Target, large ribosomal subunit protein uL23 from Natranaerobius thermophilus: MDPRDVIIKPWITEQSTDQMEENKYTFVVAKDANKTQIKDAVQKLFGVKVKQVNTMNMKGKPKRLGIYQGKTPSWKKAIITLTDDSKAIDLFE

Starting binder, a nanobody: QLQLVESGGGLVQAGGSMRLSCAASRNIEGLLMGWHRQAPGKQRELVAKIIKTVTLYADSVKGRFTISRDNTKNTVYLQMNSLKVEDTAVYYCAALDQDLWPTYWGQGTQVTVSS

The two are predicted to dock like this:
């Protein structure tokens, strides 16, 4: 599977950016990806060594558009912890 | 869609200070902004990054460099103090919008630190 089909985009917040000091990186990943697929994709895409993958299924948030009530799409979050001897991921590159 | 223009580089003696500016063509509030540098014959490396109030620095510049932003001017700064010859490089401003994963890069500004 192409790594870019698994790792959709970085999830960038103050919290996720602060966590980079702890070798933790957060991504939006394919809903049907498992931890093994995510680990393999991150290692191939960024050339890094992954220690641990934690995933969460994020529910859509309520959203109002005029008289309509709806939700933003649900999505899967992955927090990637690198090994101590791994190089860092530079999300800009 | 987003243009970044660096300025403020030049020649400075070791131990000196210099401030780089990065002007953006639109609002940068909420974006991850960063400075990278590329010394001759070396790979480009991250120097500092900022999102809102959170800042992170490369170990080699920690305590000497400060990244900051002025959202009213759509500008990011890099204050460089206690400059060393090894800080000589082209410095690039970068912006990452997570919805548009391709990073936007400026053209770079040369910083030369003489001994």
């Amino acid at each position: 599977m192409d790594p870019r089909d698994v790792i959709i985009k970085p999830w960038i917040t103050e919290q996720s950016t602060d966590q980079m000091e702890e070798n933790k990186y957060t991504f939006v990943v394919a809903k049907d990806a498992n931890k093994t697929q995510i680990k393999d994709a991150v290692q191939k895409l960024f050339g890094v060594k992954v220690k641990q993958v934690n995933t969460m299924n994020m529910k859509g948030k309520p959203k109002r558009l005029g008289i309509y009530q709806g939700k933003t799409p649900s999505w899967k979050k992955a927090i990637i912890t690198l090994t101590d001897d791994s190089k860092a991921i530079d999300l800009f590159e | 869609q987003l243009q970044l223009v660096e300025s403020g580089g030049g020649l400075v003696q070791a131990g000196g200070s210099m401030r780089l500016s990065c002007a953006a063509s639109r609002n940068i509030e909420g974006l991850l902004m960063g400075w990278h540098r590329q010394a001759p014959g070396k790979q480009r490396e991250l120097v500092a990054k900022i999102i809102k109030t959170v800042t992170l620095y490369a170990d080699s510049v920690k305590g000497r460099f400060t990244i900051s932003r002025d959202n009213t001017k759509n500008t990011v700064y890099l204050q460089m103090n206690s400059l060393k010859v090894e800080d000589t490089a082209v410095y690039y401003c970068a912006a990452l919008d997570q919805d548009l994963w391709p990073t936007y890069w400026g053209q770079g500004t040369q910083v030369t630190v003489s001994s």

The site on the target comprised a strand and loop stretch from I7 to T13, a helix face carrying E14, T17, D18, M20 and E21, the helical residues L45 and F46, and the C-terminal tail, D90 to E93. Both chains are numbered sequentially, without an antibody numbering scheme. All structures and effects on binding here were computed rather than measured, so treat them as plausible guesses. Each variant was built on, and compared with, the best design so far, which I call the template.

The first substitution was Q98L in CDR3, where the glutamine lay against target I12 and hydrogen-bonded to its backbone. The variant was predicted to bind far more weakly. Leucine still touched I12, but its side chain cannot form a hydrogen bond, and other binder contacts with target I12, T13 and D18 disappeared. The glutamine's bond probably helped hold the binder in register.

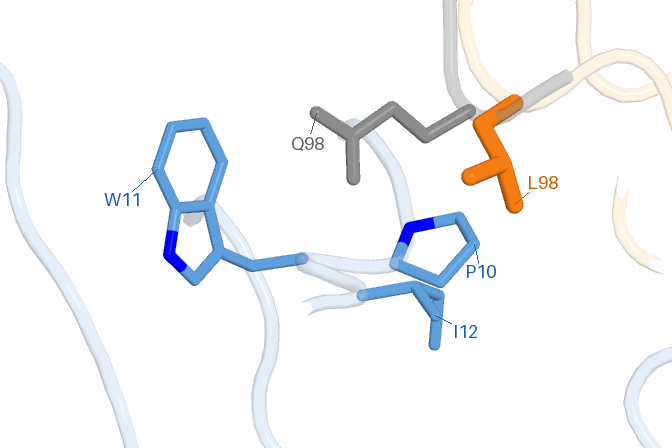
Q98L beside target P10, W11 and I12, with the old side chain gray, the new one orange and the target's residues blue. Only one of the repeated predictions is pictured each time, with dashes for its possible hydrogen bonds; a bond that most other predictions lack is treated as absent in the text.

T103F replaced a CDR3 threonine that touched target F92 and hydrogen-bonded to its backbone. It ranked far lower than the template, and the binder could not be placed with confidence. Losing the hydroxyl, crowding the tail with a ring, or both could have been responsible.

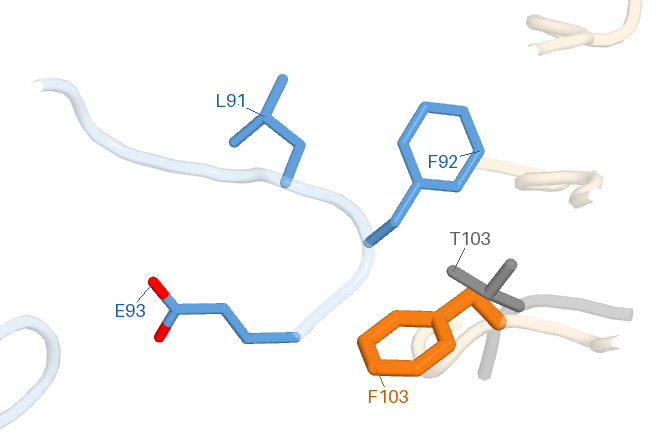
T103F near target L91, F92 and E93.

M33F in CDR1 came together with K49H in CDR2. The methionine only grazed target F92, while the lysine rested against it. The pair gave a predicted loss. Binder F33 remained marginal, and H49 reached target T17 as well as F92, while binder L56 lost its own contact with T17. The histidine may have disturbed the packing along the helix, though neither substitution was tested alone.

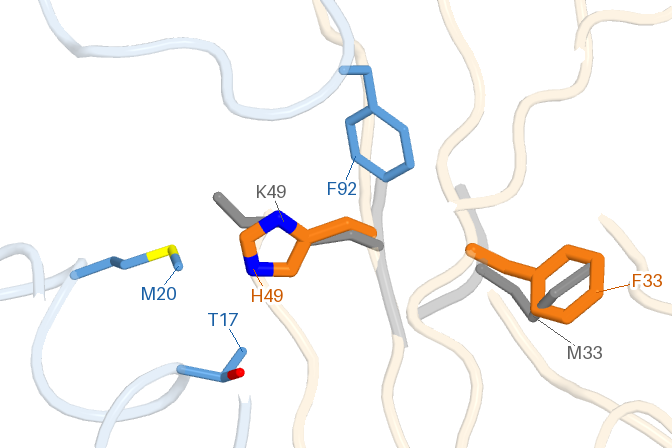
K49H and M33F with target T17, M20 and F92.

G34E put a glutamate in place of a CDR1 glycine that scarcely reached target F92. This variant was expected to be a much weaker binder. No reliable pose emerged, but a long acidic side chain plausibly had too little room beside F92 and may also have been repelled by target D90.

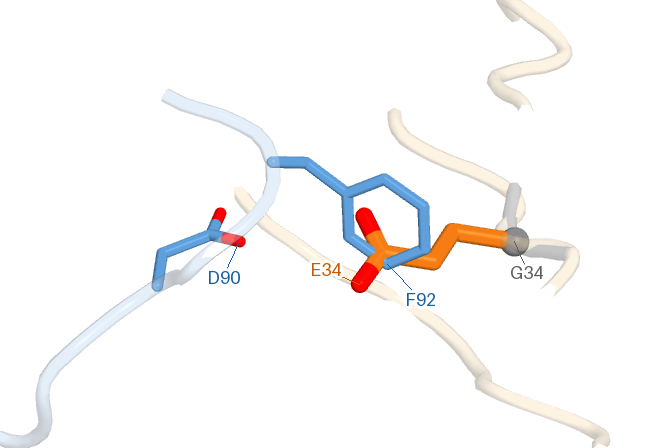
G34E laid onto the template's pose, with target D90 and F92.

I51V and L96T changed two hydrophobic contacts. In CDR2, I51 had touched target I12, T13 and T17, and in CDR3, L96 had touched target I12, L91 and F92. The result was a large predicted loss, with the binding geometry left uncertain. Both replacements were smaller and one was polar, so poorer coverage of the target's hydrophobic residues was a likely cause.

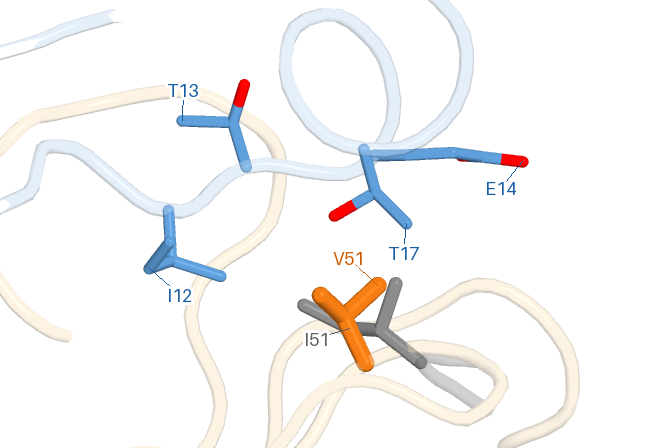
I51V next to target I12, T13, E14 and T17.

L32T altered the CDR1 leucine that bridged target I12 and F92. The variant ranked far lower, so the starting design remained the template. There was no trustworthy pose to inspect, but a short, polar threonine would be expected to fill the space between two hydrophobic side chains poorly.

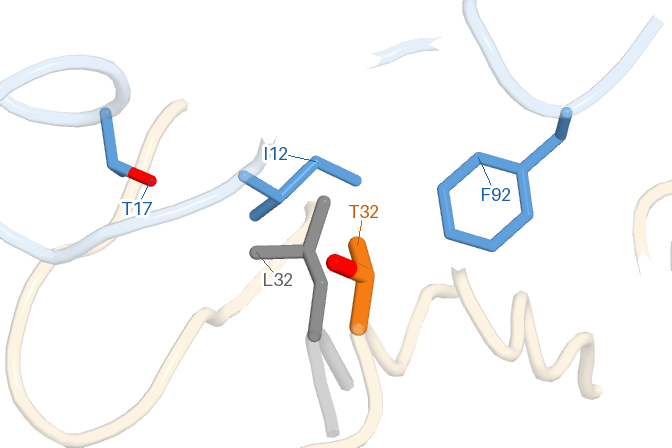
L32T with target I12, T17 and F92.

L96I and T103N were combined in CDR3, where the leucine contacted target I12, L91 and F92 and the threonine bonded to the F92 backbone. This variant was predicted to bind more tightly and became the template. I96 kept the leucine's partners, while N103 hydrogen-bonded to the backbones of both target L91 and F92. Binder Q98 also shifted its packing from target I12 to W11. An amide suits exposed backbone, which made N103 an appealing explanation, but the two substitutions were not separated.

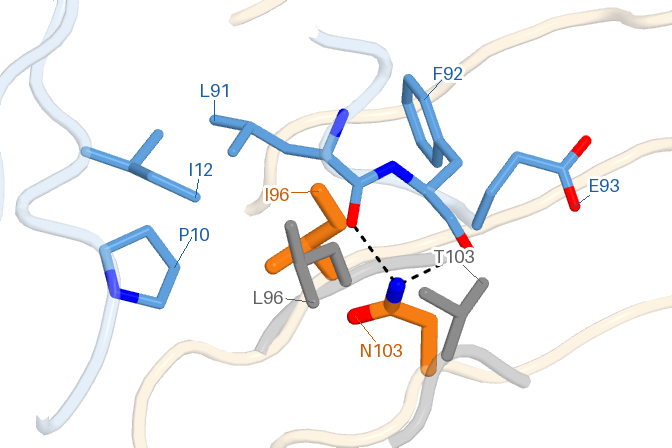
L96I and T103N among target P10, I12, L91, F92 and E93.

I51Y introduced an aromatic ring where the isoleucine now lay against target I12, T13, E14 and T17. It ranked higher and was carried forward. The tyrosine kept all those contacts and added a hydrogen bond to the I12 backbone. Elsewhere, binder K49 reached target M20, and binder Q98 regained its packing against I12. The larger side chain probably fitted the junction between the target's loop and helix more fully.

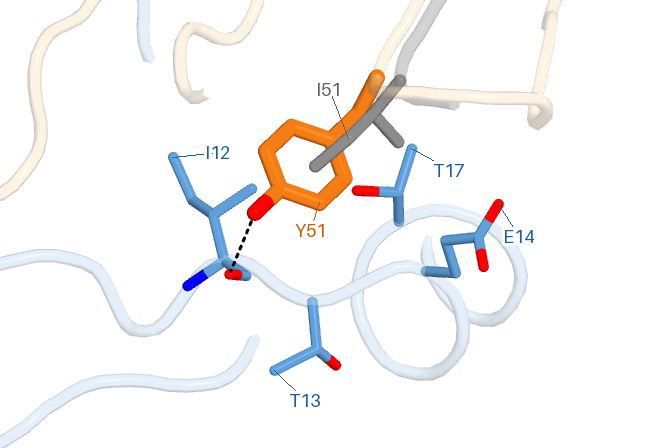
I51Y against target I12, T13, E14 and T17.

The next variant carried K49F and Q98Y. The lysine had touched target M20 and F92, and the glutamine had touched target P10 and I12 while bonding to the I12 backbone. Predicted binding was much weaker. F49 added target T17 and Y98 retained the packing, but the backbone hydrogen bond was gone. That echoed Q98L and suggested that packing could not replace this bond, although K49F may have contributed too.

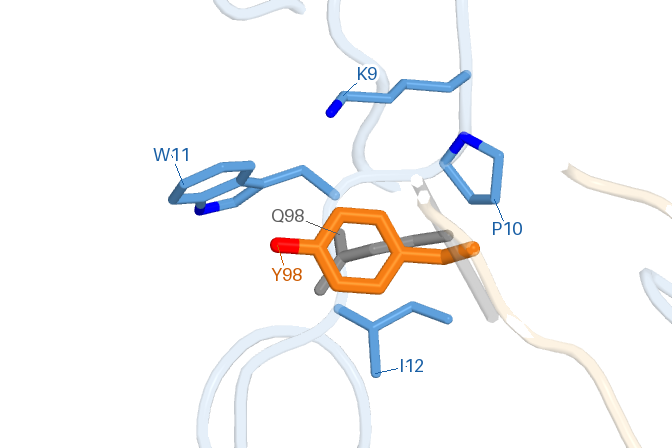
Q98Y beside target K9, P10, W11 and I12.

T53R in CDR2 was paired with L100I in CDR3. The threonine hydrogen-bonded to target E14 through both backbone and side chain, whereas the leucine had no consistent target contact. The ranking hardly moved, and the template was kept. R53 preserved the backbone bond and formed a salt bridge with E14, while I100 stayed out of steady contact. A salt bridge made by a long, flexible side chain may have been worth no more than the hydrogen bond it replaced.

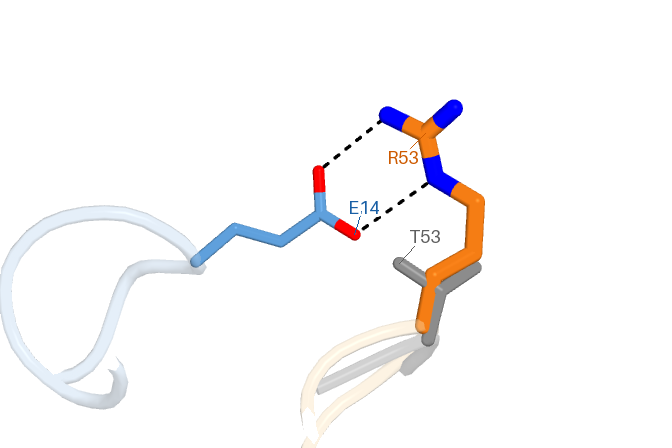
T53R and target E14.

V54E and W101Y changed CDR2 and CDR3 together. The valine sat on target E14, T17 and D18, and the tryptophan spread across target I7, I8, K9, P10, F27 and F46. A large predicted loss followed. E54 brought a negative charge close to target E14 and D18, and Y101 touched only P10, which binder Q98 no longer reached. Charge repulsion and the shrunken aromatic contact were both credible causes.

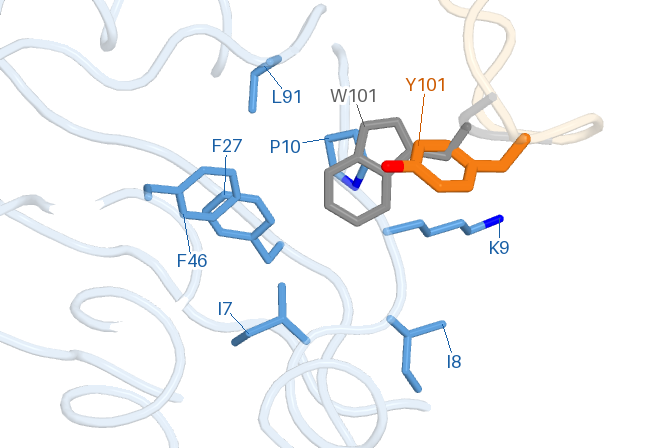
W101Y with target I7 to P10, F27, F46 and L91.

Y51N exchanged the tyrosine, which covered target I12, T13, E14 and T17 and bonded to the I12 backbone, for a small amide. The variant was expected to be a far weaker binder, and its placement on the target was uncertain. The ability to hydrogen-bond was apparently not enough without the hydrophobic bulk.

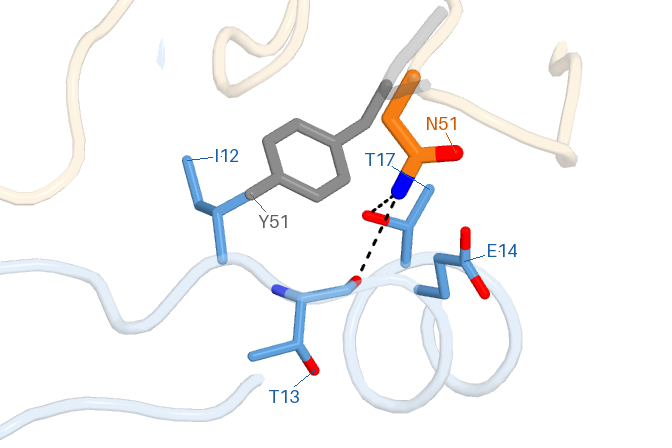
Y51N near target I12, T13, E14 and T17.

Y51T placed a short, branched side chain with a hydroxyl at the same junction of loop and helix. It too ranked far lower. The threonine hydrogen-bonded to target E14 and touched T17, but lost I12 and T13. Binder K52 and V54 made new backbone bonds to E14, while binder W105 lost target E93. The added polar contacts seemingly did not make up for the missing packing.

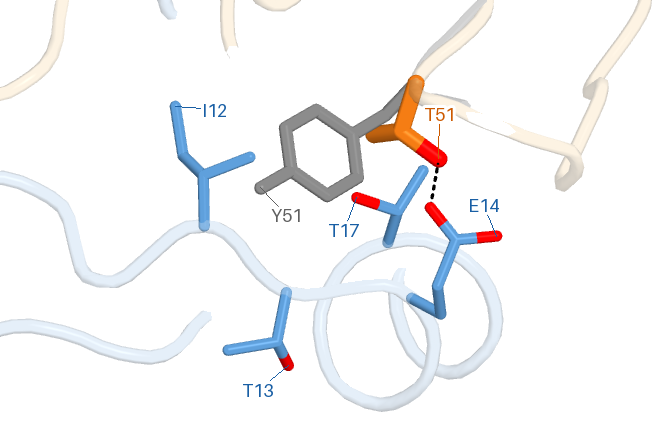
Y51T near target I12, T13, E14 and T17.

Y51N was then combined with I96T, replacing both the ring on target I12 and its neighbours and the isoleucine on target L91 and F92. The pair was predicted to bind much more weakly and yielded no dependable pose. Since Y51N alone had already caused a large predicted loss, this said little about threonine at binder position 96.

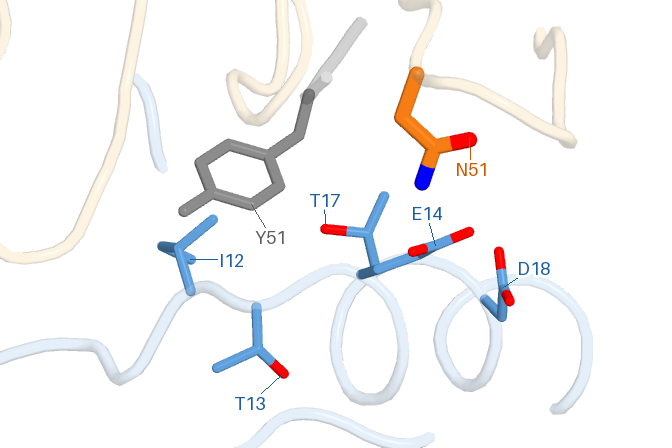
Y51N with target I12, T13, E14, T17 and D18.

I96L and P102R both fell in CDR3. The isoleucine touched target L91 and F92, and the proline had no lasting contact with the target. This was a predicted gain, and both substitutions entered the template. L96 had the same partners as the isoleucine, and R102 made no steady contact either. Binder W101 gained target L45, while binder Q98 lost target P10. The contacts did not really explain the gain, though a change in loop shape or charge was possible.

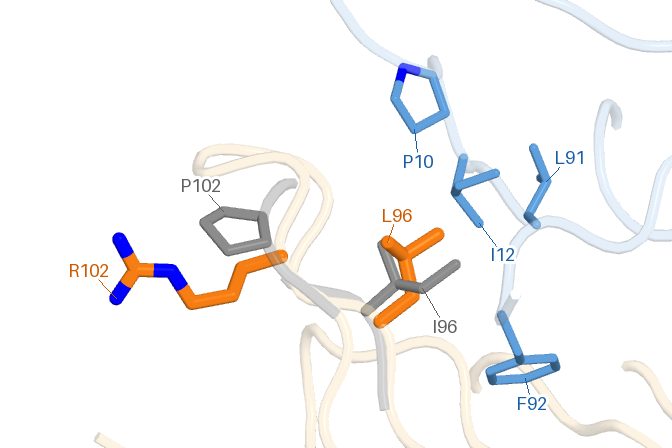
I96L and P102R with target P10, I12, L91 and F92.

L32F enlarged the CDR1 leucine, which in this template touched only target F92. Predicted binding was essentially unchanged, so the leucine stayed. The ring reached target I12, M20, L91 and F92, while binder L96 traded L91 for I12. The hydrophobic packing may have been redistributed more than improved, and a longer list of contacts need not mean a higher rank.

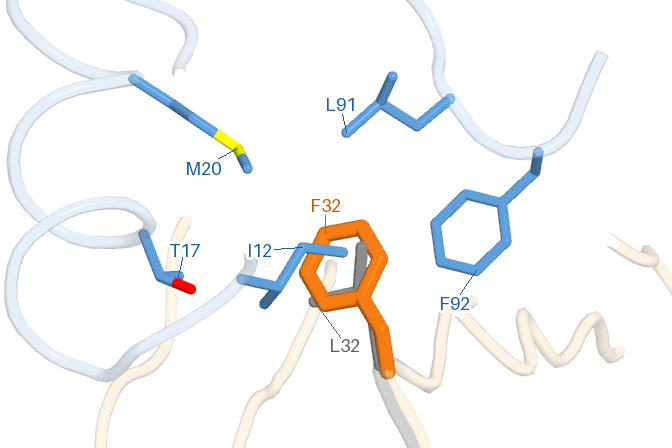
L32F among target I12, T17, M20, L91 and F92.

T53F removed the hydroxyl from the CDR2 position that held target E14 by both backbone and side chain. It ranked about level with the template and was not retained. Only the backbone hydrogen bond remained. Taken with T53R, this suggested that the side chain mattered little here, perhaps because that backbone bond survived in each case.

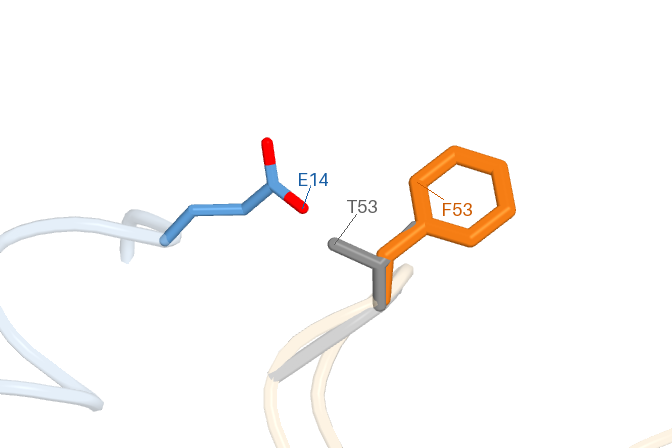
T53F and target E14.

Y51F took away the hydroxyl that bonded to the backbone of target I12, leaving the ring that lay on I12, T13, E14 and T17. The variant was expected to bind about as well as the template, which stayed in place. Phenylalanine kept all the packing without the hydrogen bond, so the ring was probably the main source of tyrosine's advantage.

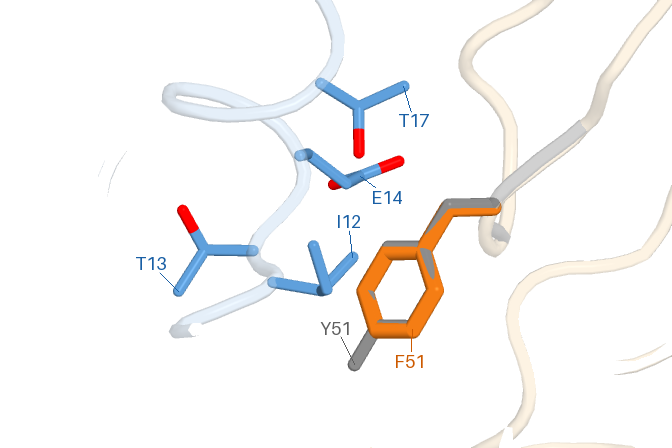
Y51F against target I12, T13, E14 and T17.

L32V and Y51P replaced the leucine on target F92 and the tyrosine on the target's loop and helix. The combination ranked far lower. V32 touched target I12 and F92, but P51 kept only I12 and T17 and made no backbone bond. The salt bridge from binder R44 to target E93 also vanished, as did contacts from binder K49 to target M20 and binder K52 to target E14. Loss of the aromatic ring fitted the other results at position 51, and proline may have distorted CDR2, but a cost from L32V could not be excluded.

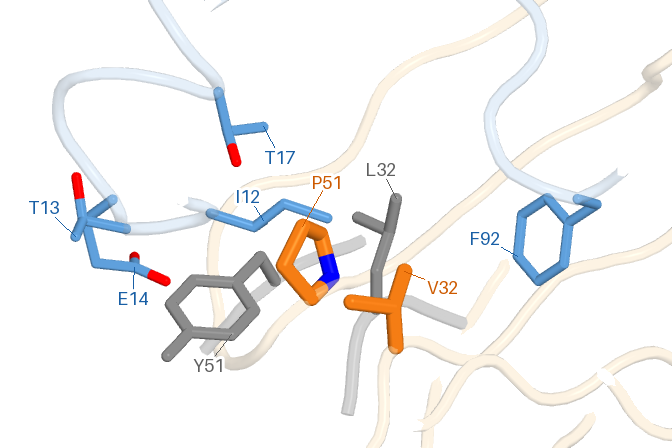
Y51P and L32V with target I12, T13, E14, T17 and F92.

The best design overall was the template formed by I96L and P102R. With position 96 back to leucine, it differed from the start by I51Y, P102R and T103N. It ranked far higher than the start, and its interface was predicted with confidence.

Its sequence: QLQLVESGGGLVQAGGSMRLSCAASRNIEGLLMGWHRQAPGKQRELVAKIYKTVTLYADSVKGRFTISRDNTKNTVYLQMNSLKVEDTAVYYCAALDQDLWRNYWGQGTQVTVSS

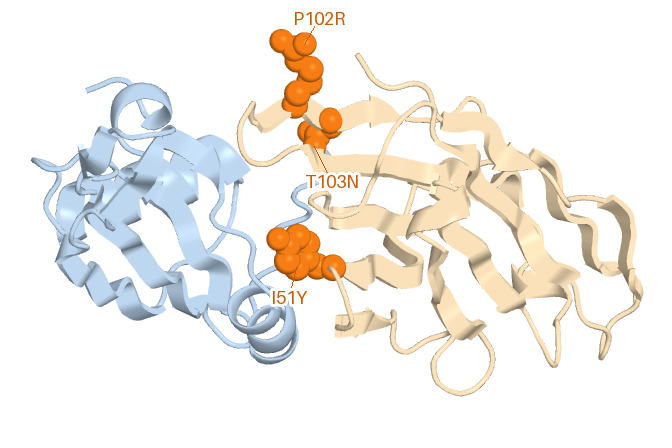
The whole final complex, with the target pale blue, the binder pale orange and the side chains that differ from the start as orange spheres.

For this target, the predictions favored a binder that enclosed F92 of the tail. Binder L32, K49, A94 and L96 did this together with framework residues H36, L46 and W105, while H36 also bonded to target D90 and binder R44 paired with target E93. Leucine or phenylalanine suited binder position 32, and leucine or isoleucine suited 96. Position 103 did best with a small polar side chain able to bond to the tail's backbone, asparagine in the best design.

Along the target's strand, loop and helix, the predictions favored an aromatic ring at binder position 51, either tyrosine or phenylalanine, and a glutamine at 98 to bond to the backbone of target I12. The best design also kept W101 spread over the patch around target P10, D99 paired with target K9, and an uncharged V54 beside target E14 and D18, although none of these was tested alone. Binder position 53 tolerated very different side chains, and the role of R102 stayed unclear.

The predictions argued against small polar residues at binder positions 32 and 51, glutamate in place of G34, phenylalanine at 103, and replacements for Q98 that gave up its hydrogen bond. On the weaker evidence of paired substitutions, they also discouraged an acidic residue at 54, threonine at 96 and a smaller ring at 101.